A lysine on a β-strand of the target, a TusA-related sulfurtransferase from Bacillota, is recognized in three ways at once. The starting antibody Fv pairs with its charge, hydrogen-bonds to its backbone and lays a tryptophan against it. All structures and binding effects described here are inferred by computation, not observed in experiments.

Target sequence: MTKQEFLKKIDTDKLNIGEYIIILDKLSDAPLVLGCVYDQGVWNVYETRERGGHFIIKKIDNEDEAFDYFYKIVLSQHNRLNN

Starting Fv: VH: QVQLQQSGPRLVRPSQTLSLTCAISGDSITNTDSTWSWIRQSPSRGLEWLGRTRYYYSFANDYAVSVKSRITVNPDTSRNQFTLQLNSVTPEDTALYYCARSGVWKNAEGFDYWGQGTLVTVSS VL: QSALTQPASVSGSPGQSITISCTGTSSDVGFLDEVSWYQQHPDKAPKVLLYDASKRPSGVSSRFSGSKSGNTASLTISGLQAEDQADYHCSSDAGLGIYVFGGGTKLTVL

Backbone model:
């Protein structure tokens, strides 16, 4: 899915990811972020943790693959909170 | 070129801490494209991923739910190695323990380098 | 266990094709799109055969192929040979740095 399709899907699905926030416009160092951003020629799926600072989960060349992967990350977090 | 060399005791008594070391050559524990895991194998459970450490500005650790309360993975940048500590072991922790490398890229080739394995027996 | 399920054993004759399945539970396993397959001979560490469900590392025979549909990944070995007798393991990235393995499959070539 594209970035725009992802934004529509997240807005529709109302997934619960607890205190995590989604950031798509930068590699943020704020605590408790899940993000997917194009930086230095590649899509970076990343997270931050309670102390902040970002950790790259995956580097992906293709936008559609990046947001398909990232949606699964968000869904995985939602599923962990509901178990 | 990349080699993972394991060391540590092969016999541990119940309730003690299992501790193993994985020394890295041909890569760096601080390589931001690499992730460093412990995996064990037993006849009853097969291969079981235990946990990992990875570096990006600082080390972040992730652990399997089944061992999360008992496990620690400690990176050591000065020796280019990482350790497994598994507390309060029982005979069910008897297994062949491996360290392994994986990549951060989606096109990385899975766990591409493995240590030689260390058979750890937990017995009184 | 919410891990990946594999058959405990499979068998085939030289020259045949066999398929080994790897099935995850939908909500607990995460990403079967990033399934890897490993071959393990006795007393050896596992060796990667396939990654990202179907991609082969350099040096892996084209007799090994993979596919994925829904929550099931498959490893197919065509033109079965005696040296293919080994244990086969699947793994998946379950997200957020978590990995899971299947129980393993012993392949016997008869």
């Amino acid at each position: 899915m594209t970035k725009q399709e992802f934004l529509k899907k997240i807005d529709t699905d109302k997934l619960n990811i607890g205190e995590y926030i989604i950031i798509l416009d930068k590699l943020s160092d704020a605590p408790l972020v899940l993000g997917c951003v194009y930086d230095q020629g590649v899509w970076n799926v990343y997270e931050t943790r309670e102390r902040g600072g970002h950790f790259i989960i995956k580097k992906i060349d293709n936008e559609d693959e990046a947001f398909d992967y990232f949606y699964k990350i968000v869904l995985s977090q939602h599923n962990r909170l509901n178990n | 070129q990349v080699q993972l060399q394991q060391s540590g005791p092969r016999l541990v008594r119940p309730s003690q801490t299992l501790s193993l070391t994985c020394a890295i050559s041909g890569d760096s524990i601080t390589n931001t494209d690499s992730t460093w895991s412990w995996i064990r194998q037993s006849p009853s459970r097969g291969l079981e991923w235990l946990g990992r450490t990875r570096y990006y500005y600082s080390f972040a650790n992730d652990y399997a739910v089944s061992v999360k309360s008992r496990i620690t993975v400690n990176p050591d940048t000065s020796r280019n190695q990482f350790t497994l500590q598994l507390n309060s072991v029982t005979p069910e922790d008897t297994a062949l323990y491996y360290c392994a490398r994986s990549g951060v890229w989606k096109n990385a080739e899975g766990f591409d380098y493995w240590g030689q394995g260390t058979l750890v027996t937990v017995s009184s | 266990q919410s891990a990946l399920t594999q058959p405990a054993s499979v068998s085939g004759s030289p020259g045949q094709s066999i398929t080994i399945s790897c099935t995850g539970t939908s909500s607990d396993v995460g990403f079967l799109d990033e399934v890897s397959w490993y071959q393990q001979h006795p007393d050896k560490a596992p060796k990667v055969l396939l990654y990202d469900a179907s991609k082969r590392p350099s040096g892996v025979s084209s007799r090994f192929s993979g596919s994925k549909s829904g929550n099931t990944a498959s490893l197919t070995i065509s033109g079965l040979q005696a040296e293919d007798q080994a244990d086969y393991h699947c793994s998946s990235d379950a997200g957020l740095g978590i990995y899971v393995f299947g129980g393993g499959t012993k392949l016997t070539v008869l």

Numbering runs sequentially along each chain and follows no antibody scheme. The lysine is target K59. Its partners are heavy-chain D33 for the salt bridge, V104 and K106 for the backbone bonds, and W105 for packing. Nearby, the CDR-H2 loop covers target H54, F55 and I56, while the light chain reaches target K58 and a helix running from Y69 to R80.

Each variant is compared with the baseline, the best design so far, which is initially the starting Fv. Replacements carry forward only when their variant becomes the baseline.

## Variant 1: Tryptophan to glutamate

The heavy-chain W105→E + light-chain D28→N variant is predicted to bind far worse than the baseline. Heavy-chain W105 ordinarily rests against target V42 and K59, whereas light-chain D28 has no steady partner. Glutamate could attract the lysine but lacks the indole's broad nonpolar face. Lost packing is a plausible cause, though no reliable pose emerges to confirm it.

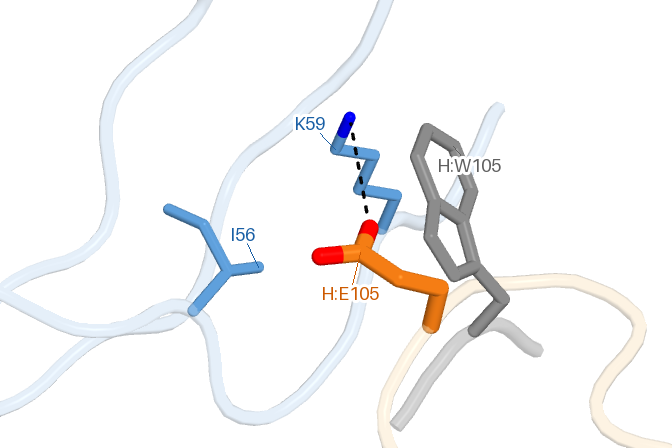
Heavy-chain W105→E near target I56 and K59, with the old binder overlaid on the new pose, the old side chain gray, the new one orange and target residues blue. These views use one predicted model apiece and draw its polar contacts as dashes; only those that persist from model to model count as bonds in the text.

## Variant 2: Serine and tyrosine

Under heavy-chain W105→S + light-chain L96→Y, the interface is expected to become much weaker. Serine is too small to cover target V42 and K59 as tryptophan does, and tyrosine puts a larger, stiffer group where leucine meets target I73. The new contacts are uncertain, and either replacement could be responsible.

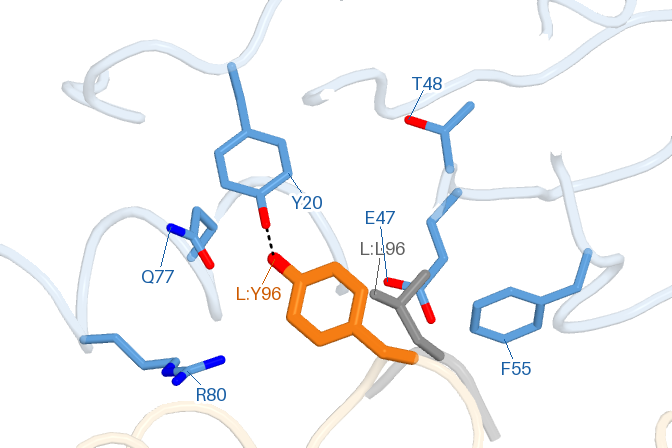
Light-chain L96→Y, overlaid in the new pose, with target residues including F55, Q77 and R80.

## Variant 3: A smaller aromatic

Versus the baseline, heavy-chain S58→M + W105→Y is predicted to bind worse. Heavy-chain S58 has no steady contact to lose. Tyrosine stays aromatic, but its single ring may span target V42 and K59 less fully than indole does. The complex cannot be modelled with confidence, so this reading is tentative.

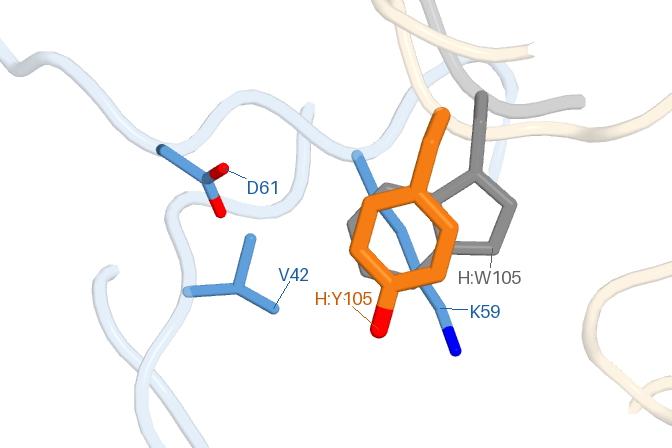
Heavy-chain W105→Y with target V42, K59 and D61.

## Variant 4: Two aspartates

The heavy-chain W105→D + light-chain L96→D variant is expected to bind far less avidly than the baseline. Side chains that pack against target V42, K59 and I73 give way to short carboxylates, which are costly to remove from water. That cost may explain why no dependable binding arrangement appears.

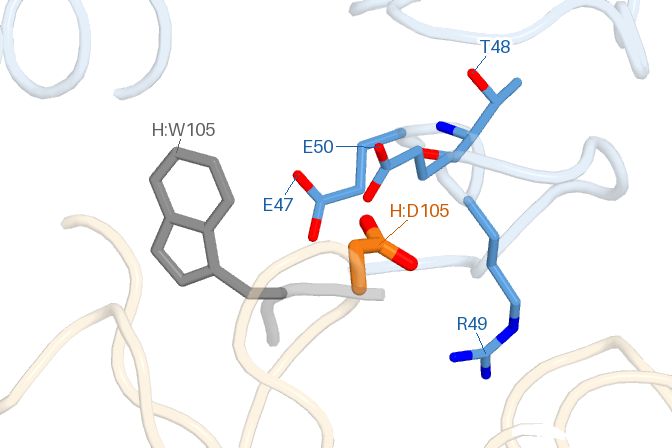
Heavy-chain W105→D, overlaid in the new pose, with target E47, T48, R49 and E50.

## Variant 5: Two aliphatic positions

Against the target, heavy-chain V104→E + light-chain L96→G is computed to perform far worse than the baseline. Heavy-chain V104 lies against target K58 and bonds to the backbone of K59. Valine favors an extended backbone, so glutamate may disturb that pairing, while glycine leaves no side chain to meet target I73. The resulting geometry is unresolved.

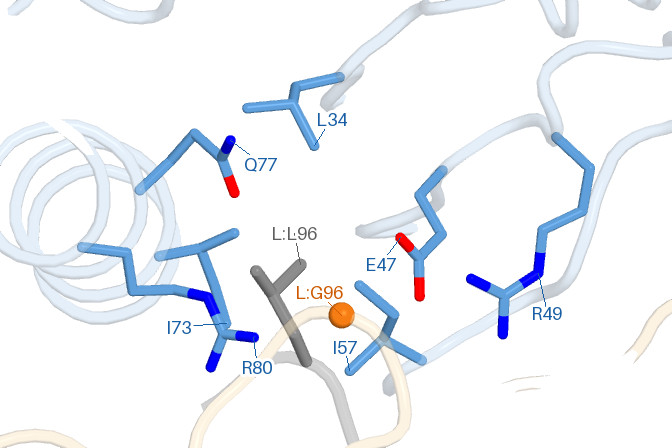
Light-chain L96→G with target residues including I57, I73, Q77 and R80.

## Variant 6: Methionine and aspartate

For heavy-chain Y56→M + W105→D, the prediction is much poorer binding. Two rings disappear together, one from target H54 and I56, the other from target V42 and K59. Flexible methionine and charged aspartate probably cannot reproduce these flat packing surfaces, although no trustworthy pose shows what they do instead.

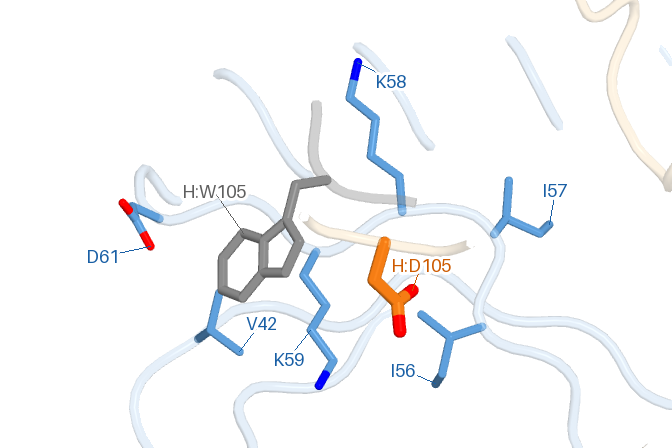
Heavy-chain W105→D with target residues including V42, K59 and D61.

## Variant 7: An added hydroxyl

Under heavy-chain S58→M + light-chain F31→Y, the interface is predicted to weaken. Light-chain F31 sits against target K72 and I73, where an added hydroxyl might lack room or a bonding partner. However, the variant's placement is uncertain, and the methionine, also present in variant 3, is never tested alone.

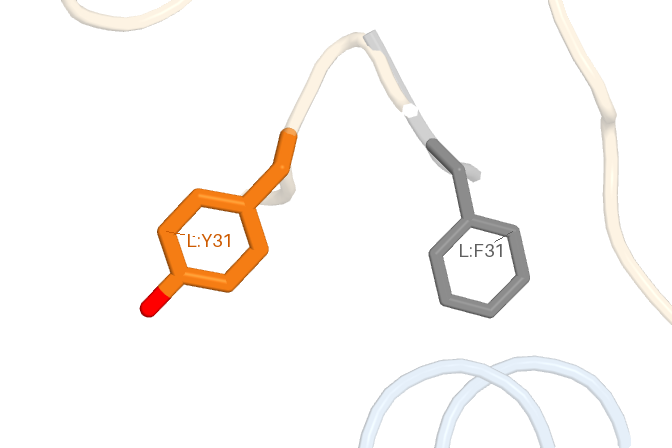
Light-chain F31→Y, overlaid in the new pose, with no target residue close enough to draw.

## Variant 8: Tryptophan and histidine

Versus the baseline, heavy-chain D33→W + V104→H is computed to bind far worse. Both original residues engage target K59. Tryptophan cannot supply aspartate's salt bridge, and histidine may fit poorly where valine makes its backbone bond. No convincing complex emerges, and the two effects cannot be separated.

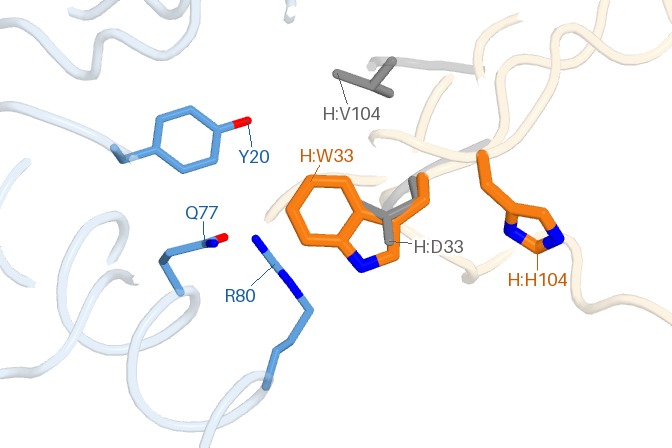
Heavy-chain D33→W + V104→H, overlaid in the new pose, with target Y20, Q77 and R80.

## Variant 9: Two acidic positions

The heavy-chain D33→R + light-chain E34→G variant is expected to bind much less avidly than the baseline. The original acids pair with target K59 and K58, respectively, and the glutamate also touches target Y69. Reversing one charge and deleting the other probably suits these lysines poorly, though the new contacts remain undetermined.

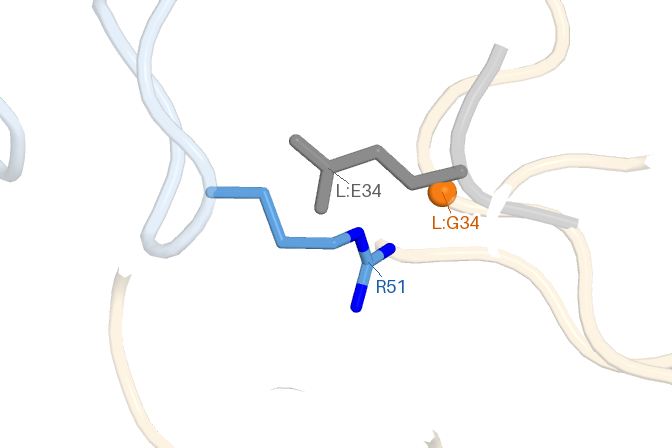
Light-chain E34→G, overlaid in the new pose, with target R51.

## Variant 10: Tyrosine and glutamate

Against the target, heavy-chain R54→Y + light-chain A94→E is predicted to perform on par with the baseline. Tyrosine retains arginine's packing against target F55 and its hydrogen bond to the I56 backbone, and adds packing against I56. Light-chain position 94 keeps its backbone bond to target R80 but loses the one to S76.

Elsewhere, heavy-chain T32 and Y56 gain hydrogen bonds to target K59 and D39, respectively, while light-chain D93 loses its bond to target Y69. Gains and losses may cancel, and the starting Fv remains the baseline.

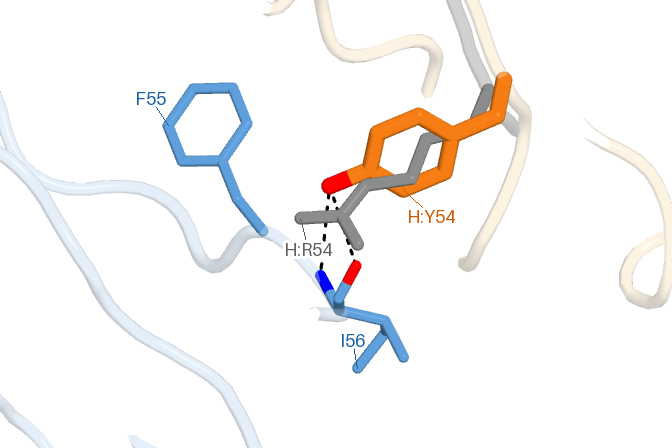
Heavy-chain R54→Y, overlaid in the new pose, with target F55 and I56.

## Variant 11: Neutral polar side chains

With heavy-chain D33→T + light-chain D93→N, predicted binding is far worse. The aspartates form salt bridges with target K59 and K58, respectively, and light-chain D93 also hydrogen-bonds to target Y69. The replacements are similar in size and still polar, which suggests that charge matters at one or both positions. No reliable structure is available to check this.

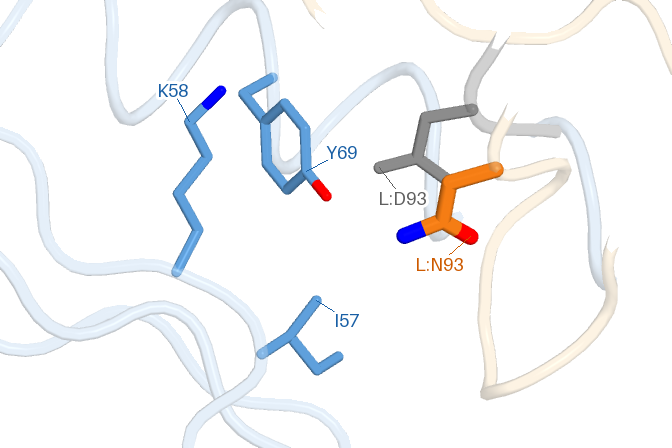
Light-chain D93→N with target I57, K58 and Y69.

## Variant 12: The light-chain periphery

Under light-chain L32→I + Y99→D, the interface is predicted to become stronger, and this variant becomes the baseline. Neither new residue touches the target steadily, and of the old pair, only the tyrosine grazes target K58. Light-chain D93 gains packing against target Y69, but the contacts explain little. Added negative charge near the target's lysines or a subtle shift in the loops might contribute.

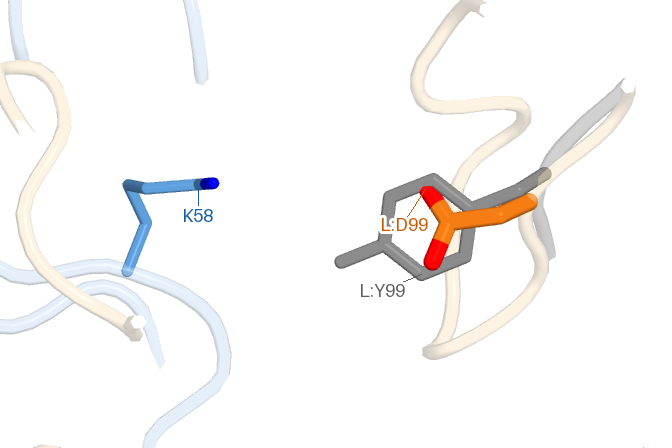
Light-chain Y99→D with target K58.

## Variant 13: Two leucines

Versus the baseline, heavy-chain R54→L + light-chain G30→L is predicted to bind far better. In the current baseline, the arginine forms a salt bridge with target E47 and bonds to the I56 backbone, but it also lies near the like-charged target R49. Leucine exchanges these interactions for nonpolar packing against target F55 and I56. On the light chain, a glycine with no steady contact becomes a leucine that rests on target L75 and S76 and makes a backbone hydrogen bond to K72.

The surroundings adjust as well. Heavy-chain T32 gains hydrogen bonds to target K59, heavy-chain R52 meets target F55, and heavy-chain N61 loses its backbone bond to target R49. Target K72 loses both a salt bridge with light-chain D33 and a like-charge encounter with light-chain K68.

Better packing and less repulsion plausibly account for the gain, although neither leucine can be credited alone. Both join light-chain I32 and D99 in the new baseline.

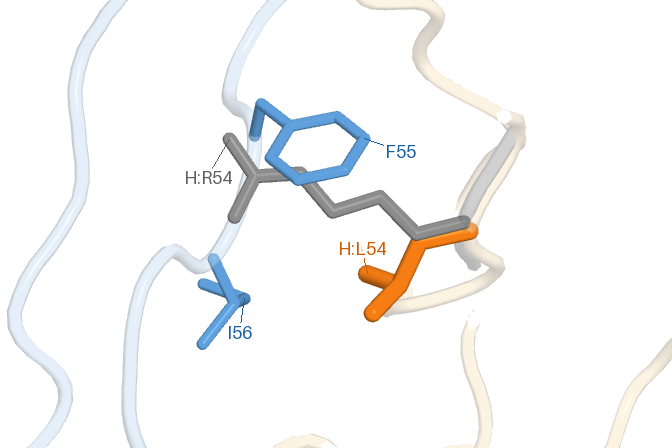
Heavy-chain R54→L, overlaid in the new pose, with target F55 and I56.

## Variant 14: Phenylalanine and asparagine

The heavy-chain Y56→F + K106→N variant is expected to bind far less avidly than the baseline. Heavy-chain Y56 now nestles among target L27, Q40, N44, H54, I56 and K59 and hydrogen-bonds to D39. Phenylalanine keeps the ring but lacks the hydroxyl for that bond. Heavy-chain K106 pairs with the target K59 backbone and lies along I60 and Y69, which shorter asparagine may not reach. Either loss could matter, and the variant has no well-defined pose.

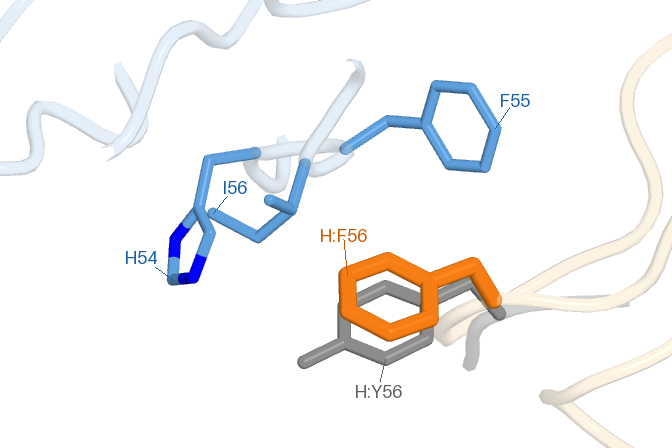
Heavy-chain Y56→F, overlaid in the new pose, with target H54, F55 and I56.

## Variant 15: Threonine and aspartate

Against the target, heavy-chain F59→T + V104→D is computed to perform far worse than the baseline. Here the valine contacts target I56 and K59, and aspartate probably suits neither the nonpolar packing nor the backbone pairing. Heavy-chain F59 has no steady target contact but could support its own loop. The new arrangement is too uncertain to interpret.

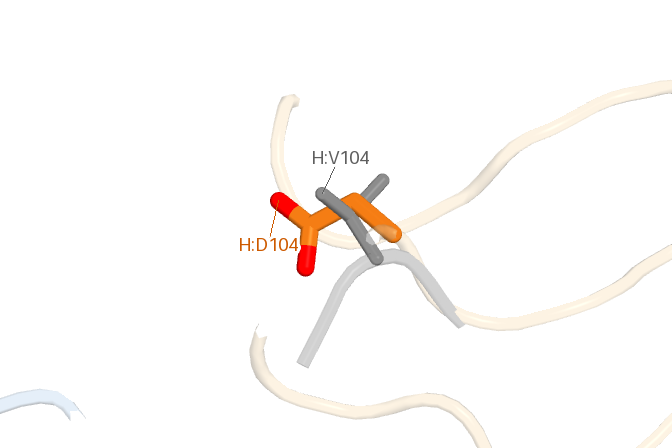
Heavy-chain V104→D, overlaid in the new pose, with no target residue near enough to draw.

## Variant 16: Two amides

For heavy-chain Y57→N + light-chain A94→Q, the prediction is poorer binding. The tyrosine lies against target L27 and hydrogen-bonds to D39 and Q40, whereas asparagine only brushes target H54. Glutamine gives up alanine's backbone bond to target R80 for a glancing contact with S76, and heavy-chain W105 loses its packing against target I60. Both amides can form hydrogen bonds, but they appear poorly placed to do so.

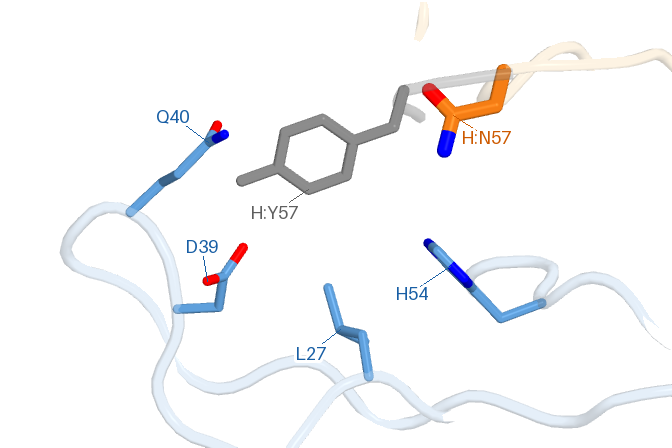
Heavy-chain Y57→N with target L27, D39, Q40 and H54.

## Variant 17: Two new charges

Under heavy-chain S58→R + light-chain L30→E, the interface is predicted to become much weaker. Serine only skims target H54, whereas arginine bonds to the target G52 backbone and contacts G53 and F55. Glutamate keeps leucine's backbone bond to target K72 and its contact with L75, but packs against K72 in place of S76.

Heavy-chain N61 regains its bond to target R49, and heavy-chain K106 adds packing against target K58 and E65. However, heavy-chain T32 releases target K59, and heavy-chain R52 leaves target F55. These losses, or the cost of placing a carboxylate against a leucine, may outweigh the additions, though the contacts do not fully explain so large a decline.

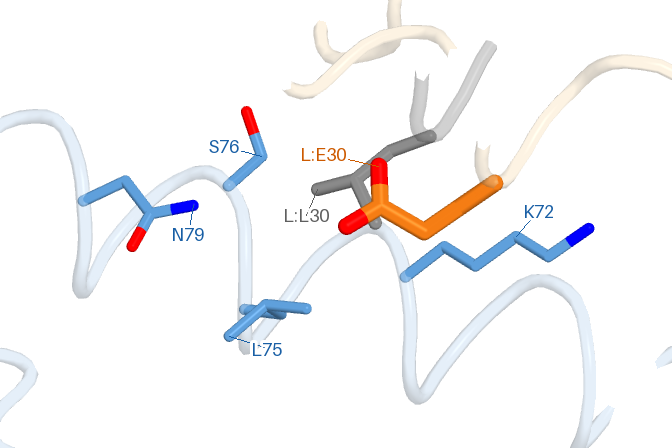
Light-chain L30→E with target K72, L75, S76 and N79.

## The resulting interface

The best design is variant 13, which carries heavy-chain R54→L and light-chain G30→L + L32→I + Y99→D. It is predicted to bind far better than the starting Fv, and its interface is modelled with confidence.

Final Fv: VH: QVQLQQSGPRLVRPSQTLSLTCAISGDSITNTDSTWSWIRQSPSRGLEWLGRTLYYYSFANDYAVSVKSRITVNPDTSRNQFTLQLNSVTPEDTALYYCARSGVWKNAEGFDYWGQGTLVTVSS VL: QSALTQPASVSGSPGQSITISCTGTSSDVLFIDEVSWYQQHPDKAPKVLLYDASKRPSGVSSRFSGSKSGNTASLTISGLQAEDQADYHCSSDAGLGIDVFGGGTKLTVL

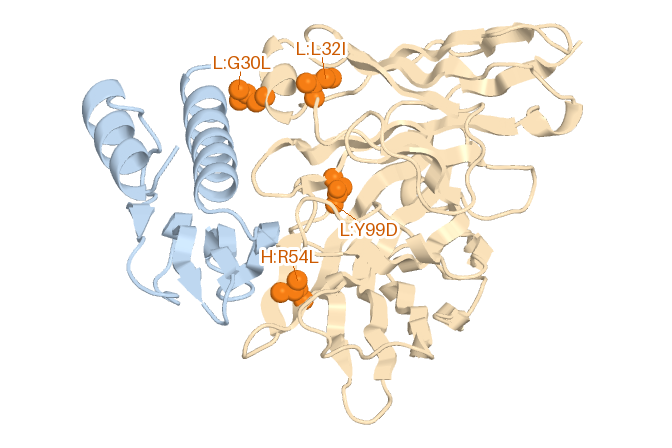
The whole final complex, with the target pale blue, the binder pale orange and side chains that differ from the start as orange spheres.

The predictions favor a binder that holds the target's strand and helix together. Around target K59, they favor an acid at heavy-chain 33, a compact nonpolar valine at 104, a broad tryptophan at 105 and a long lysine at 106, with the backbone pairing intact. Heavy-chain tyrosines 56 and 57 combine ring packing with hydrogen bonds around target D39 and Q40. Heavy-chain 54 suits leucine against target F55 and I56, and tyrosine also appears tolerated.

Along the target helix, the favored light chain presents nonpolar L30, F31 and L96, keeps acidic E34 and D93 for target K72 and Y69, and offers backbone bonds from A94 and G95 to target R80. Light-chain I32 and D99 are favored as a pair, apparently through indirect effects.

The predictions argue against shrinking the contacting aromatics, neutralizing the acids that face the strand's lysines, or placing carboxylates at heavy-chain 104 and 105 or light-chain 30 and 96. Because every variant changes two positions, each preference remains an inference, best supported where it recurs, as at heavy-chain V104 and W105.